# Side-chain replacements in an antibody against a MAGI3 PDZ domain

The surface this antibody covers is a patch of β-strand and neighbouring loops, where nonpolar side chains lie among positively charged lysines. It belongs to a PDZ domain of membrane-associated guanylate kinase, WW and PDZ domain-containing protein 3 (MAGI3) from Xenopus tropicalis.

Target sequence: TIPLLKGPKGFGFAIADSPMGQKVKMILDSQWCPGLQKGDVIKEICHQNVQNLTHIQVVEVLKQFPVGAEVPLLILR

Starting antibody Fv: VH: QVQLQESGPGLVKPSQTLSLTCSFSGFSLSTPGMLIGWIRQPSGKGLEWLAHIYWDDEKYYNPSLKSRLTISKDTSKNQVSLKITSVTAADTAVYFCARSEYLFLTFDSWGQGTLVTVSS VL: DIQMTQSTSSLSASVGDRVTITCRASQSSQAAVNWYQQKPGKAVKLLIYWDDLLHSGVPSRFSGSGSGTDYTLTISSLQQEDFATYFCQQGGYKSATFGQGTKLEIK

The predicted pose of the binder on its target:
């Protein structure tokens, strides 16, 4: 589980579609996503499975959080 | 359609300041995540990133050139400028500006480049 | 600082060949690797971004792969218009580094 913290510019990582869910393609700023790594697949956001959601849907989920929110992320590594 | 065009002096004498302008259209540098970067290429050589500027005015410079570089933007004019001080023959190159629309350096649209020659 | 090395500066091939161009990072990083095509008199084009994603409008014969320190660009069946110089680039939020380029020439 990765403890995300929403910074002024977002959570500091980029995602794209993969067979198992959204895959982390790059870490932009690790202070907002400590322990997240390139290649991780997002399984759950706030204890809800998001593997069946589209890229746009997952981006929308992440956008809803206010700056300063702590968001638990479960990943597949 | 996204377009970028570089303009510069063509010829600059050693020790002078090189000023470059990137004029662009088809997108806004006010859009969150958007950035413009400057890349140069000496004749027969590879590409060298110089600097980039984000929509929120955050700026980054190539550490080997940092003391000589200044990047700035004028969002109302759709322009980004680069200044390079104290030029030498090593600064002779084709200079490109390029856009990236996602918080990281993936240059998805490039200008055609402008040649700058440093010669006495 | 991360250096990107394209050990092959020039490569000769024939139309229809499968071509692989390699790029090695000096160390593993969390940044993405992109590939660009440069032809004289033409704007530089993005081909592959974030290691293996095909940029819009780029023919499907181009593909990218790699992880850690070793990255490749593959052209599955070389076409006349693919003769150009190819650059890899590692980039993140704060900086970018380009490989030296690999010129692909007609055999």
């Amino acid at each position: 589980t990765i403890p995300l913290l929403k910074g002024p510019k977002g959570f500091g990582f980029a995602i794209a579609d993969s067979p198992m869910g959204q895959k982390v393609k790059m870490i932009l700023d690790s202070q907002w996503c400590p322990g997240l790594q390139k290649g991780d697949v997002i399984k759950e956001i706030c204890h809800q499975n998001v593997q069946n959601l589209t890229h746009i849907q997952v981006v929308e989920v992440l956008k809803q959080f206010p700056v300063g929110a702590e968001v638990p992320l479960l990943i597949l590594r | 359609q996204v377009q970028l065009q570089e303009s510069g002096p063509g010829l600059v004498k050693p020790s002078q300041t090189l000023s470059l302008t990137c004029s662009f259209s088809g997108f806004s540098l006010s859009t969150p995540g958007m950035l413009i970067g400057w890349i140069r290429q000496p004749s027969g050589k590879g590409l060298e990133w110089l600097a980039h500027i984000y929509w929120d005015d955050e700026k980054y410079y190539n550490p080997s050139l940092k003391s000589r570089l200044t990047i700035s933007k004028d969002t109302s004019k759709n322009q980004v400028s680069l200044k390079i001080t104290s030029v030498t023959a090593a600064d002779t190159a084709v200079y490109f500006c390029a856009r990236s629309e996602y918080l990281f350096l993936t240059f998805d649209s490039w200008g055609q480049g402008t040649l700058v020659t440093v010669s006495s | 600082d991360i250096q990107m090395t394209q050990s092959t500066s020039s490569l000769s091939a024939s139309v229809g060949d499968r071509v692989t161009i390699t790029c090695r990072a000096s160390q593993s990083s969390q940044a993405a690797v992109n590939w660009y095509q440069q032809k004289p008199g033409k704007a530089v084009k993005l081909l592959i971004y974030w290691d293996d994603l095909l940029h819009s409008g780029v023919p499907s014969r181009f593909s990218g792969s790699g992880s850690g320190t070793d990255y490749t660009l593959t052209i599955s069946s070389l076409q006349q218009e693919d003769f150009a110089t190819y650059f890899c680039q590692q980039g993140g939020y704060k900086s970018a580094t380009f490989g030296q380029g690999t010129k692909l020439e007609i055999k």

Antibody residues are labelled heavy or light and numbered sequentially along each chain. All structures and binding effects here, however believable, are computed rather than measured. Each variant is made from the running best, initially the starting design, and compared with it.

## Light Gln30→Asn

Light Gln30, in CDR-L1, pairs its backbone with that of target Ile27, rests against target Ile27 and Gln37, and hydrogen-bonds to the backbone of target Lys38. The replacement is predicted to destabilize the complex. No reliable pose emerges, but asparagine, one methylene shorter, may be unable to reach the same partners.

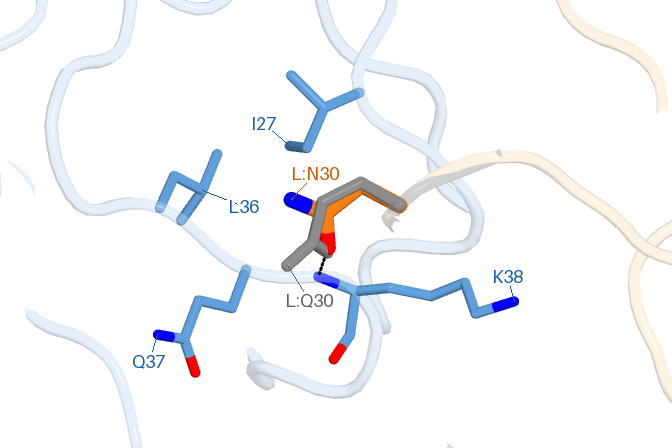
Light Gln30→Asn is shown near target Ile27, Gln37 and Lys38, with the old side chain gray, the new one orange and target residues blue. Only one of the repeated predictions is pictured each time, with dashes for its possible hydrogen bonds; a bond that most other predictions lack is treated as absent in the text.

## Light Ala31→Phe and light Trp50→Tyr

The backbone of light Ala31 hydrogen-bonds to target Lys38. Light Trp50, in CDR-L2, lies against target Lys25 and hydrogen-bonds to it through its own backbone. Predicted affinity is far lower, and the binding geometry is uncertain. Crowding by phenylalanine or loss of the broad indole surface could be responsible.

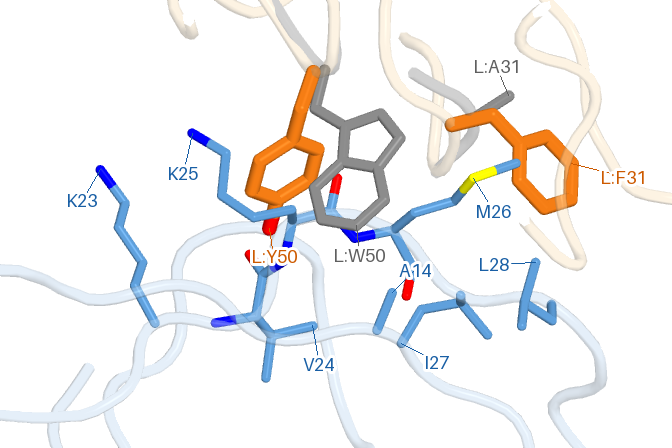
Light Ala31→Phe and Trp50→Tyr are overlaid on the earlier pose near target Lys25, Met26 and Ile27.

## Heavy Tyr102→Asp

Heavy Tyr102, in CDR-H3, has no lasting contact with the target. Its replacement is predicted to stabilize the complex, and this variant becomes the running best.

Aspartate makes no persistent contact either, but heavy Tyr54 and Leu103 now touch target Lys9, and light Tyr93 gains contact with target Leu28. The loops may settle differently, and an added negative charge may suit the lysine-rich site.

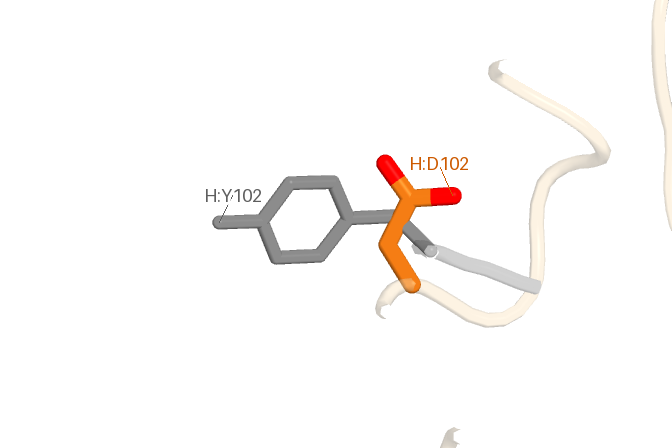
Heavy Tyr102→Asp is shown with no target residue near enough to draw.

## Light Asp52→Trp

Light Asp52 forms a salt bridge with target Lys25. With tryptophan here, predicted affinity falls sharply. The antibody cannot be placed with confidence, plausibly because a bulky neutral ring has displaced the lysine's charge partner.

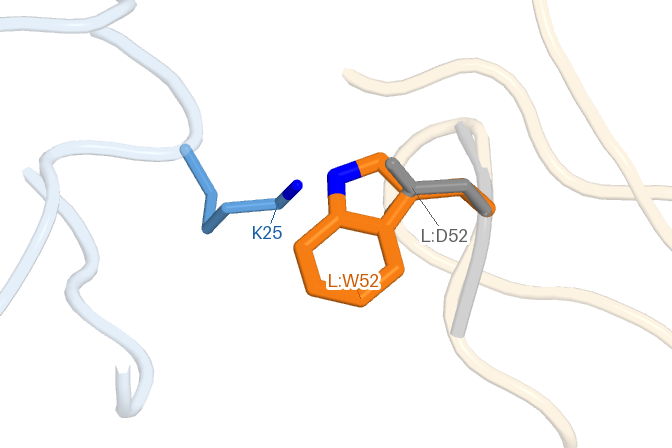
Light Asp52→Trp is overlaid on the earlier pose beside target Lys25.

## Heavy Glu58→Trp and light Gln30→Arg

Heavy Glu58, in CDR-H2, makes a salt bridge with target Lys9, while light Gln30 engages target Ile27 and Lys38. Together the replacements are predicted to destabilize the complex greatly, leaving no dependable pose. Removing an acid and adding a base near lysines could each be costly, though their effects cannot be separated.

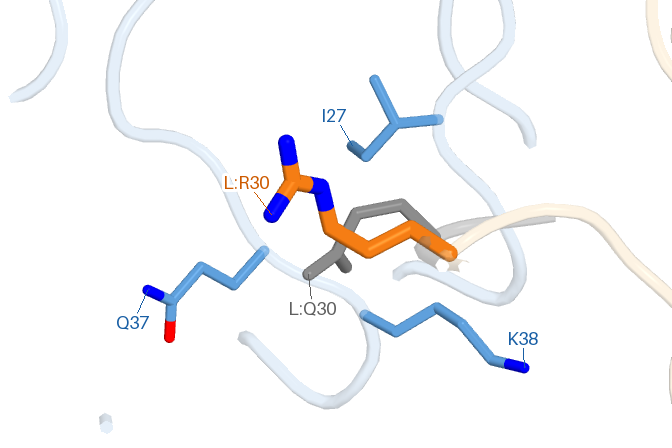
Light Gln30→Arg is overlaid on the earlier pose near target Ile27, Gln37 and Lys38.

## Heavy Phe104→Val and light Tyr93→Phe

Heavy Phe104, in CDR-H3, covers target Ala14, Met26 and Leu28. Light Tyr93, in CDR-L3, leans on target Lys9 and Leu28. Predicted affinity is higher, and both replacements pass into the running best.

Valine keeps the contacts with target Met26 and Leu28 but gives up Ala14, while the new phenylalanine retains the tyrosine's partners. A compact side chain may fit the nonpolar patch more comfortably, but neither replacement can take the credit alone.

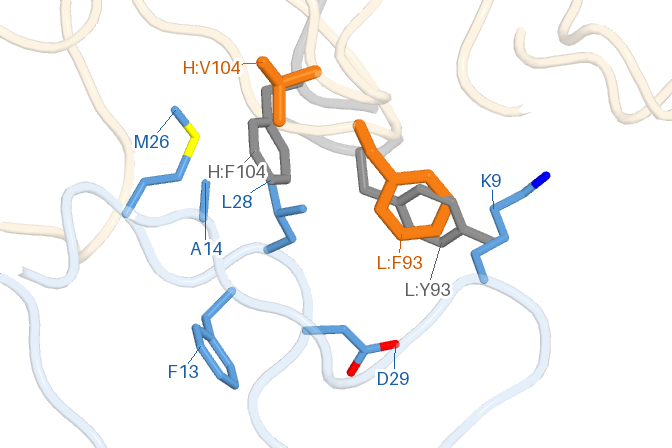
Heavy Phe104→Val and light Tyr93→Phe are shown with target Lys9, Ala14, Met26 and Leu28.

## Heavy Val104→Tyr

Heavy Val104 sits against target Met26 and Leu28. Tyrosine lowers predicted affinity, so valine stays. The ring nevertheless keeps both contacts, reaches target Ala14 and hydrogen-bonds to the backbone of target Phe13. Extra contacts need not help: fitting a large ring and stripping water from its hydroxyl may cost more than they return.

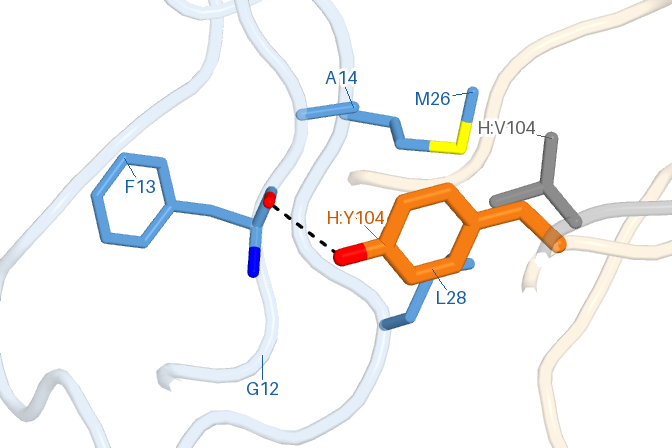
Heavy Val104→Tyr is shown with target Phe13, Ala14, Met26 and Leu28.

## Heavy Leu103→Asp

Heavy Leu103 lies against target Lys9. Aspartate is predicted to destabilize the complex. It forms no salt bridge with the lysine, nor any other lasting target contact. Lysine has a hydrocarbon stem as well as a charged tip, and this position seems better suited to nonpolar packing.

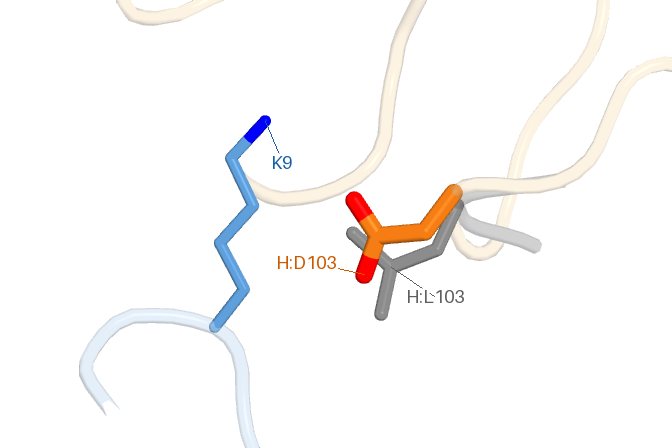
Heavy Leu103→Asp is shown beside target Lys9.

## Heavy Trp55→Asn

Heavy Trp55, in CDR-H2, also rests on target Lys9. Predicted affinity is essentially unchanged, and the running best keeps tryptophan. Asparagine loses the contact, which suggests that the ring contributes little on balance.

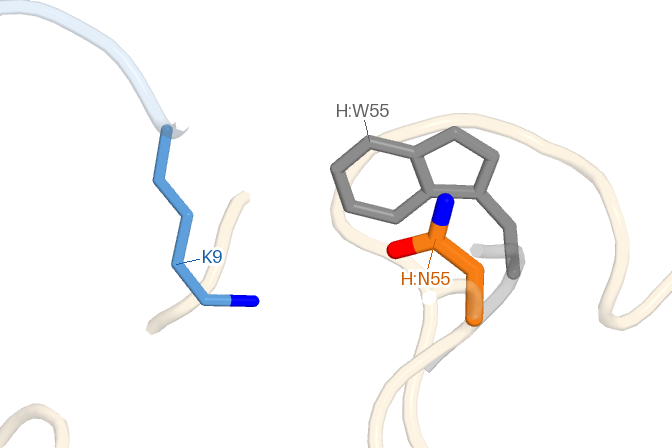
Heavy Trp55→Asn is shown beside target Lys9.

## Light Leu53→Lys

Light Leu53, in CDR-L2, touches target Lys25. This variant has much lower predicted affinity and no trustworthy pose. A likely reason is that nonpolar packing gives way to repulsion between positive charges.

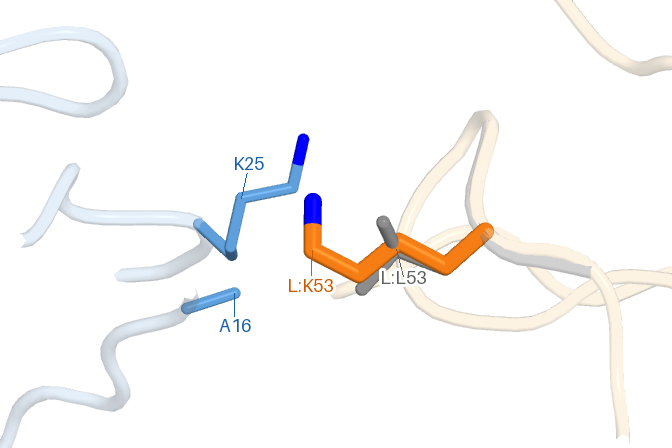
Light Leu53→Lys is overlaid on the earlier pose near target Ala16 and Lys25.

## Light Gly91→Ala

Light Gly91, in CDR-L3, only grazes target Met26. The replacement leaves predicted affinity about the same and is not carried forward. Alanine's contact is just as marginal, so its methyl group appears tolerated without filling useful space.

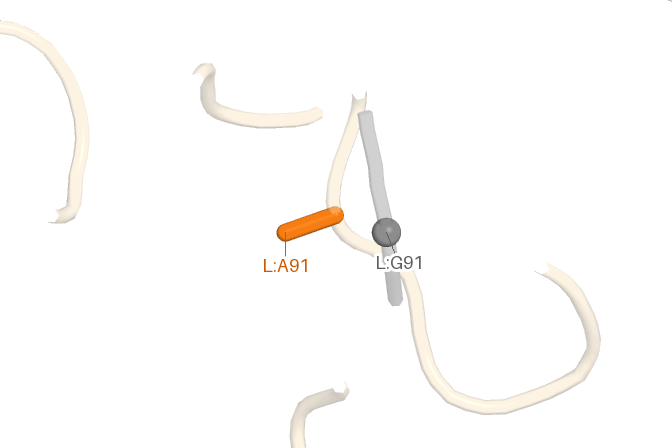
Light Gly91→Ala is shown with no target residue within drawing range.

## Heavy Val104→Ile and light Asp51→Ser

Heavy Val104 contacts target Met26 and Leu28, and light Asp51 forms a salt bridge with target Lys38. The pair is predicted to destabilize the complex severely, and the new contacts cannot be assigned. Serine's lack of charge is a plausible cause, although isoleucine's extra bulk may also matter.

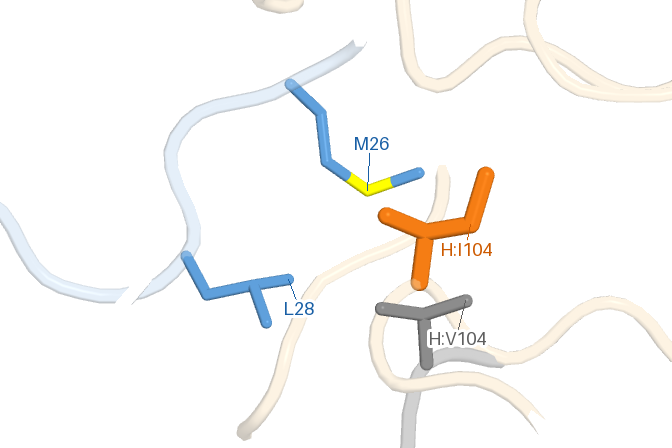
Heavy Val104→Ile is overlaid on the earlier pose near target Met26 and Leu28.

## Heavy Glu58→Asn and light Gln30→Asp

Heavy Glu58 lies against target Lys9 and pairs with its charge, while light Gln30 hydrogen-bonds to the target backbone at Ile27 and Lys38. Predicted affinity drops steeply, with no well-defined pose. Asparagine cannot preserve the salt bridge, and aspartate may be too short to stand in for glutamine. Either could explain the loss.

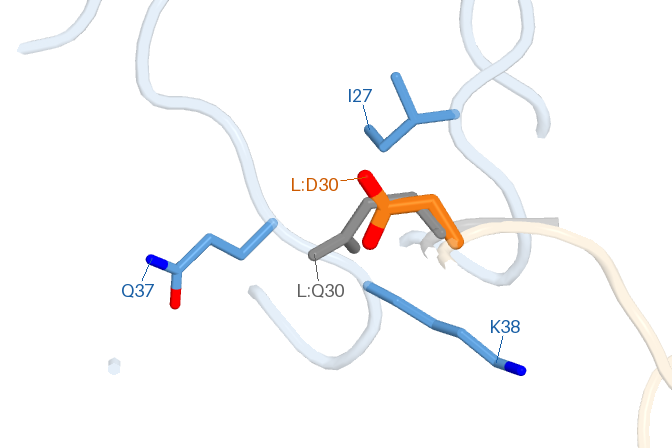
Light Gln30→Asp is shown with target Ile27, Gln37 and Lys38.

## Heavy Leu35→Gly and light Phe93→Tyr

Heavy Leu35, in CDR-H1, makes no consistent target contact, whereas light Phe93 touches target Lys9 and Leu28. The combination is predicted to stabilize the complex and becomes the running best.

The restored tyrosine hydrogen-bonds to target Lys9 and stays against Leu28, while glycine finds no steady partner on the target. The hydrogen bond may help, or glycine may let nearby loops adjust. Both directions of the tyrosine–phenylalanine exchange occur in improved pairs, so neither ring is clearly preferred.

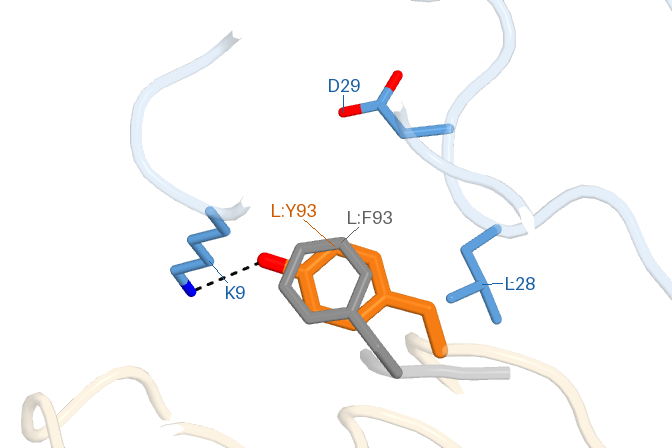
Light Phe93→Tyr is shown with target Lys9, Leu28 and Asp29.

## Heavy Glu58→Phe and light Leu53→Arg

Heavy Glu58 still makes its salt bridge with target Lys9, and light Leu53 rests on target Lys25. Predicted affinity is far lower, and no convincing pose is found. A lost charge pair, a positive charge introduced beside a lysine, or both may be responsible.

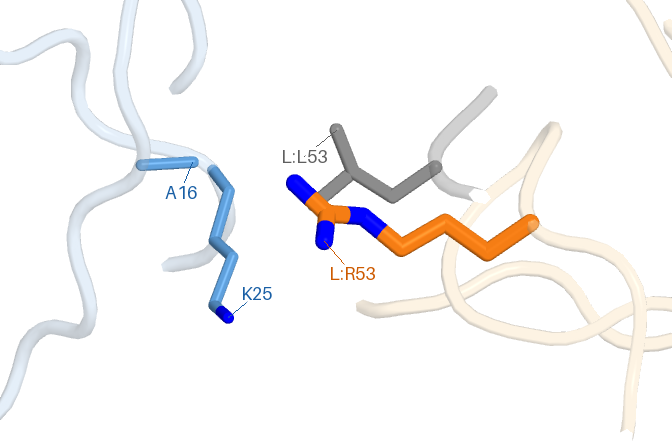
Light Leu53→Arg is shown with target Ala16 and Lys25.

## The resulting design and the target's preferences

The best design overall carries heavy Leu35→Gly, Tyr102→Asp and Phe104→Val, with the light chain back at its starting sequence. Its predicted affinity is far higher than the starting design's, although confidence in the modelled interface is only moderate.

Final sequence: VH: QVQLQESGPGLVKPSQTLSLTCSFSGFSLSTPGMGIGWIRQPSGKGLEWLAHIYWDDEKYYNPSLKSRLTISKDTSKNQVSLKITSVTAADTAVYFCARSEDLVLTFDSWGQGTLVTVSS VL: DIQMTQSTSSLSASVGDRVTITCRASQSSQAAVNWYQQKPGKAVKLLIYWDDLLHSGVPSRFSGSGSGTDYTLTISSLQQEDFATYFCQQGGYKSATFGQGTKLEIK

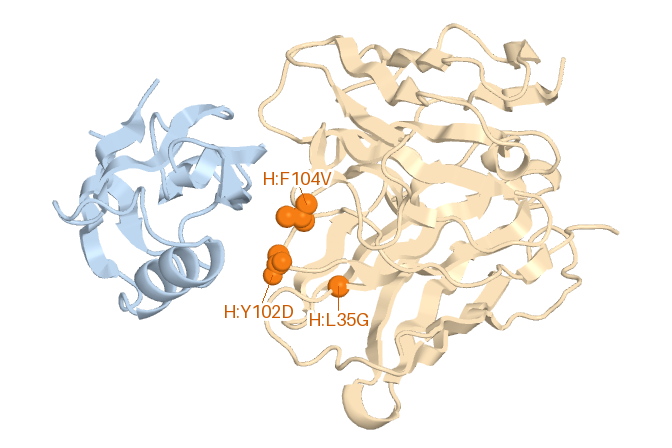
The whole final complex is shown with the target pale blue, the antibody pale orange and the side chains that differ from the start as orange spheres.

The predictions favor a binder that meets the target's lysines with acids: heavy Asp56 and Glu58 at target Lys9, light Asp52 at target Lys25, and light Asp51 at target Lys38. Of these, only light Asp52 is tested alone. Nonpolar packing on the lysines is also favored, from heavy Leu103 and light Leu53, whereas heavy Trp55 appears replaceable.

Along the target's strand and adjoining loop, the predictions favor glutamine at light 30, bonded to the target backbone, and compact, nonpolar valine at heavy 104, against target Met26 and Leu28. Light Trp50 and Tyr93 supply aromatic contacts nearby. Aspartate is preferred to tyrosine at heavy 102, despite making no lasting contact.

The changes to avoid, on these predictions, are removing salt-bridging acids, placing positive charges beside the lysines, shortening light Gln30, putting tyrosine at heavy 104, and trading the packing of heavy Leu103 for an acid.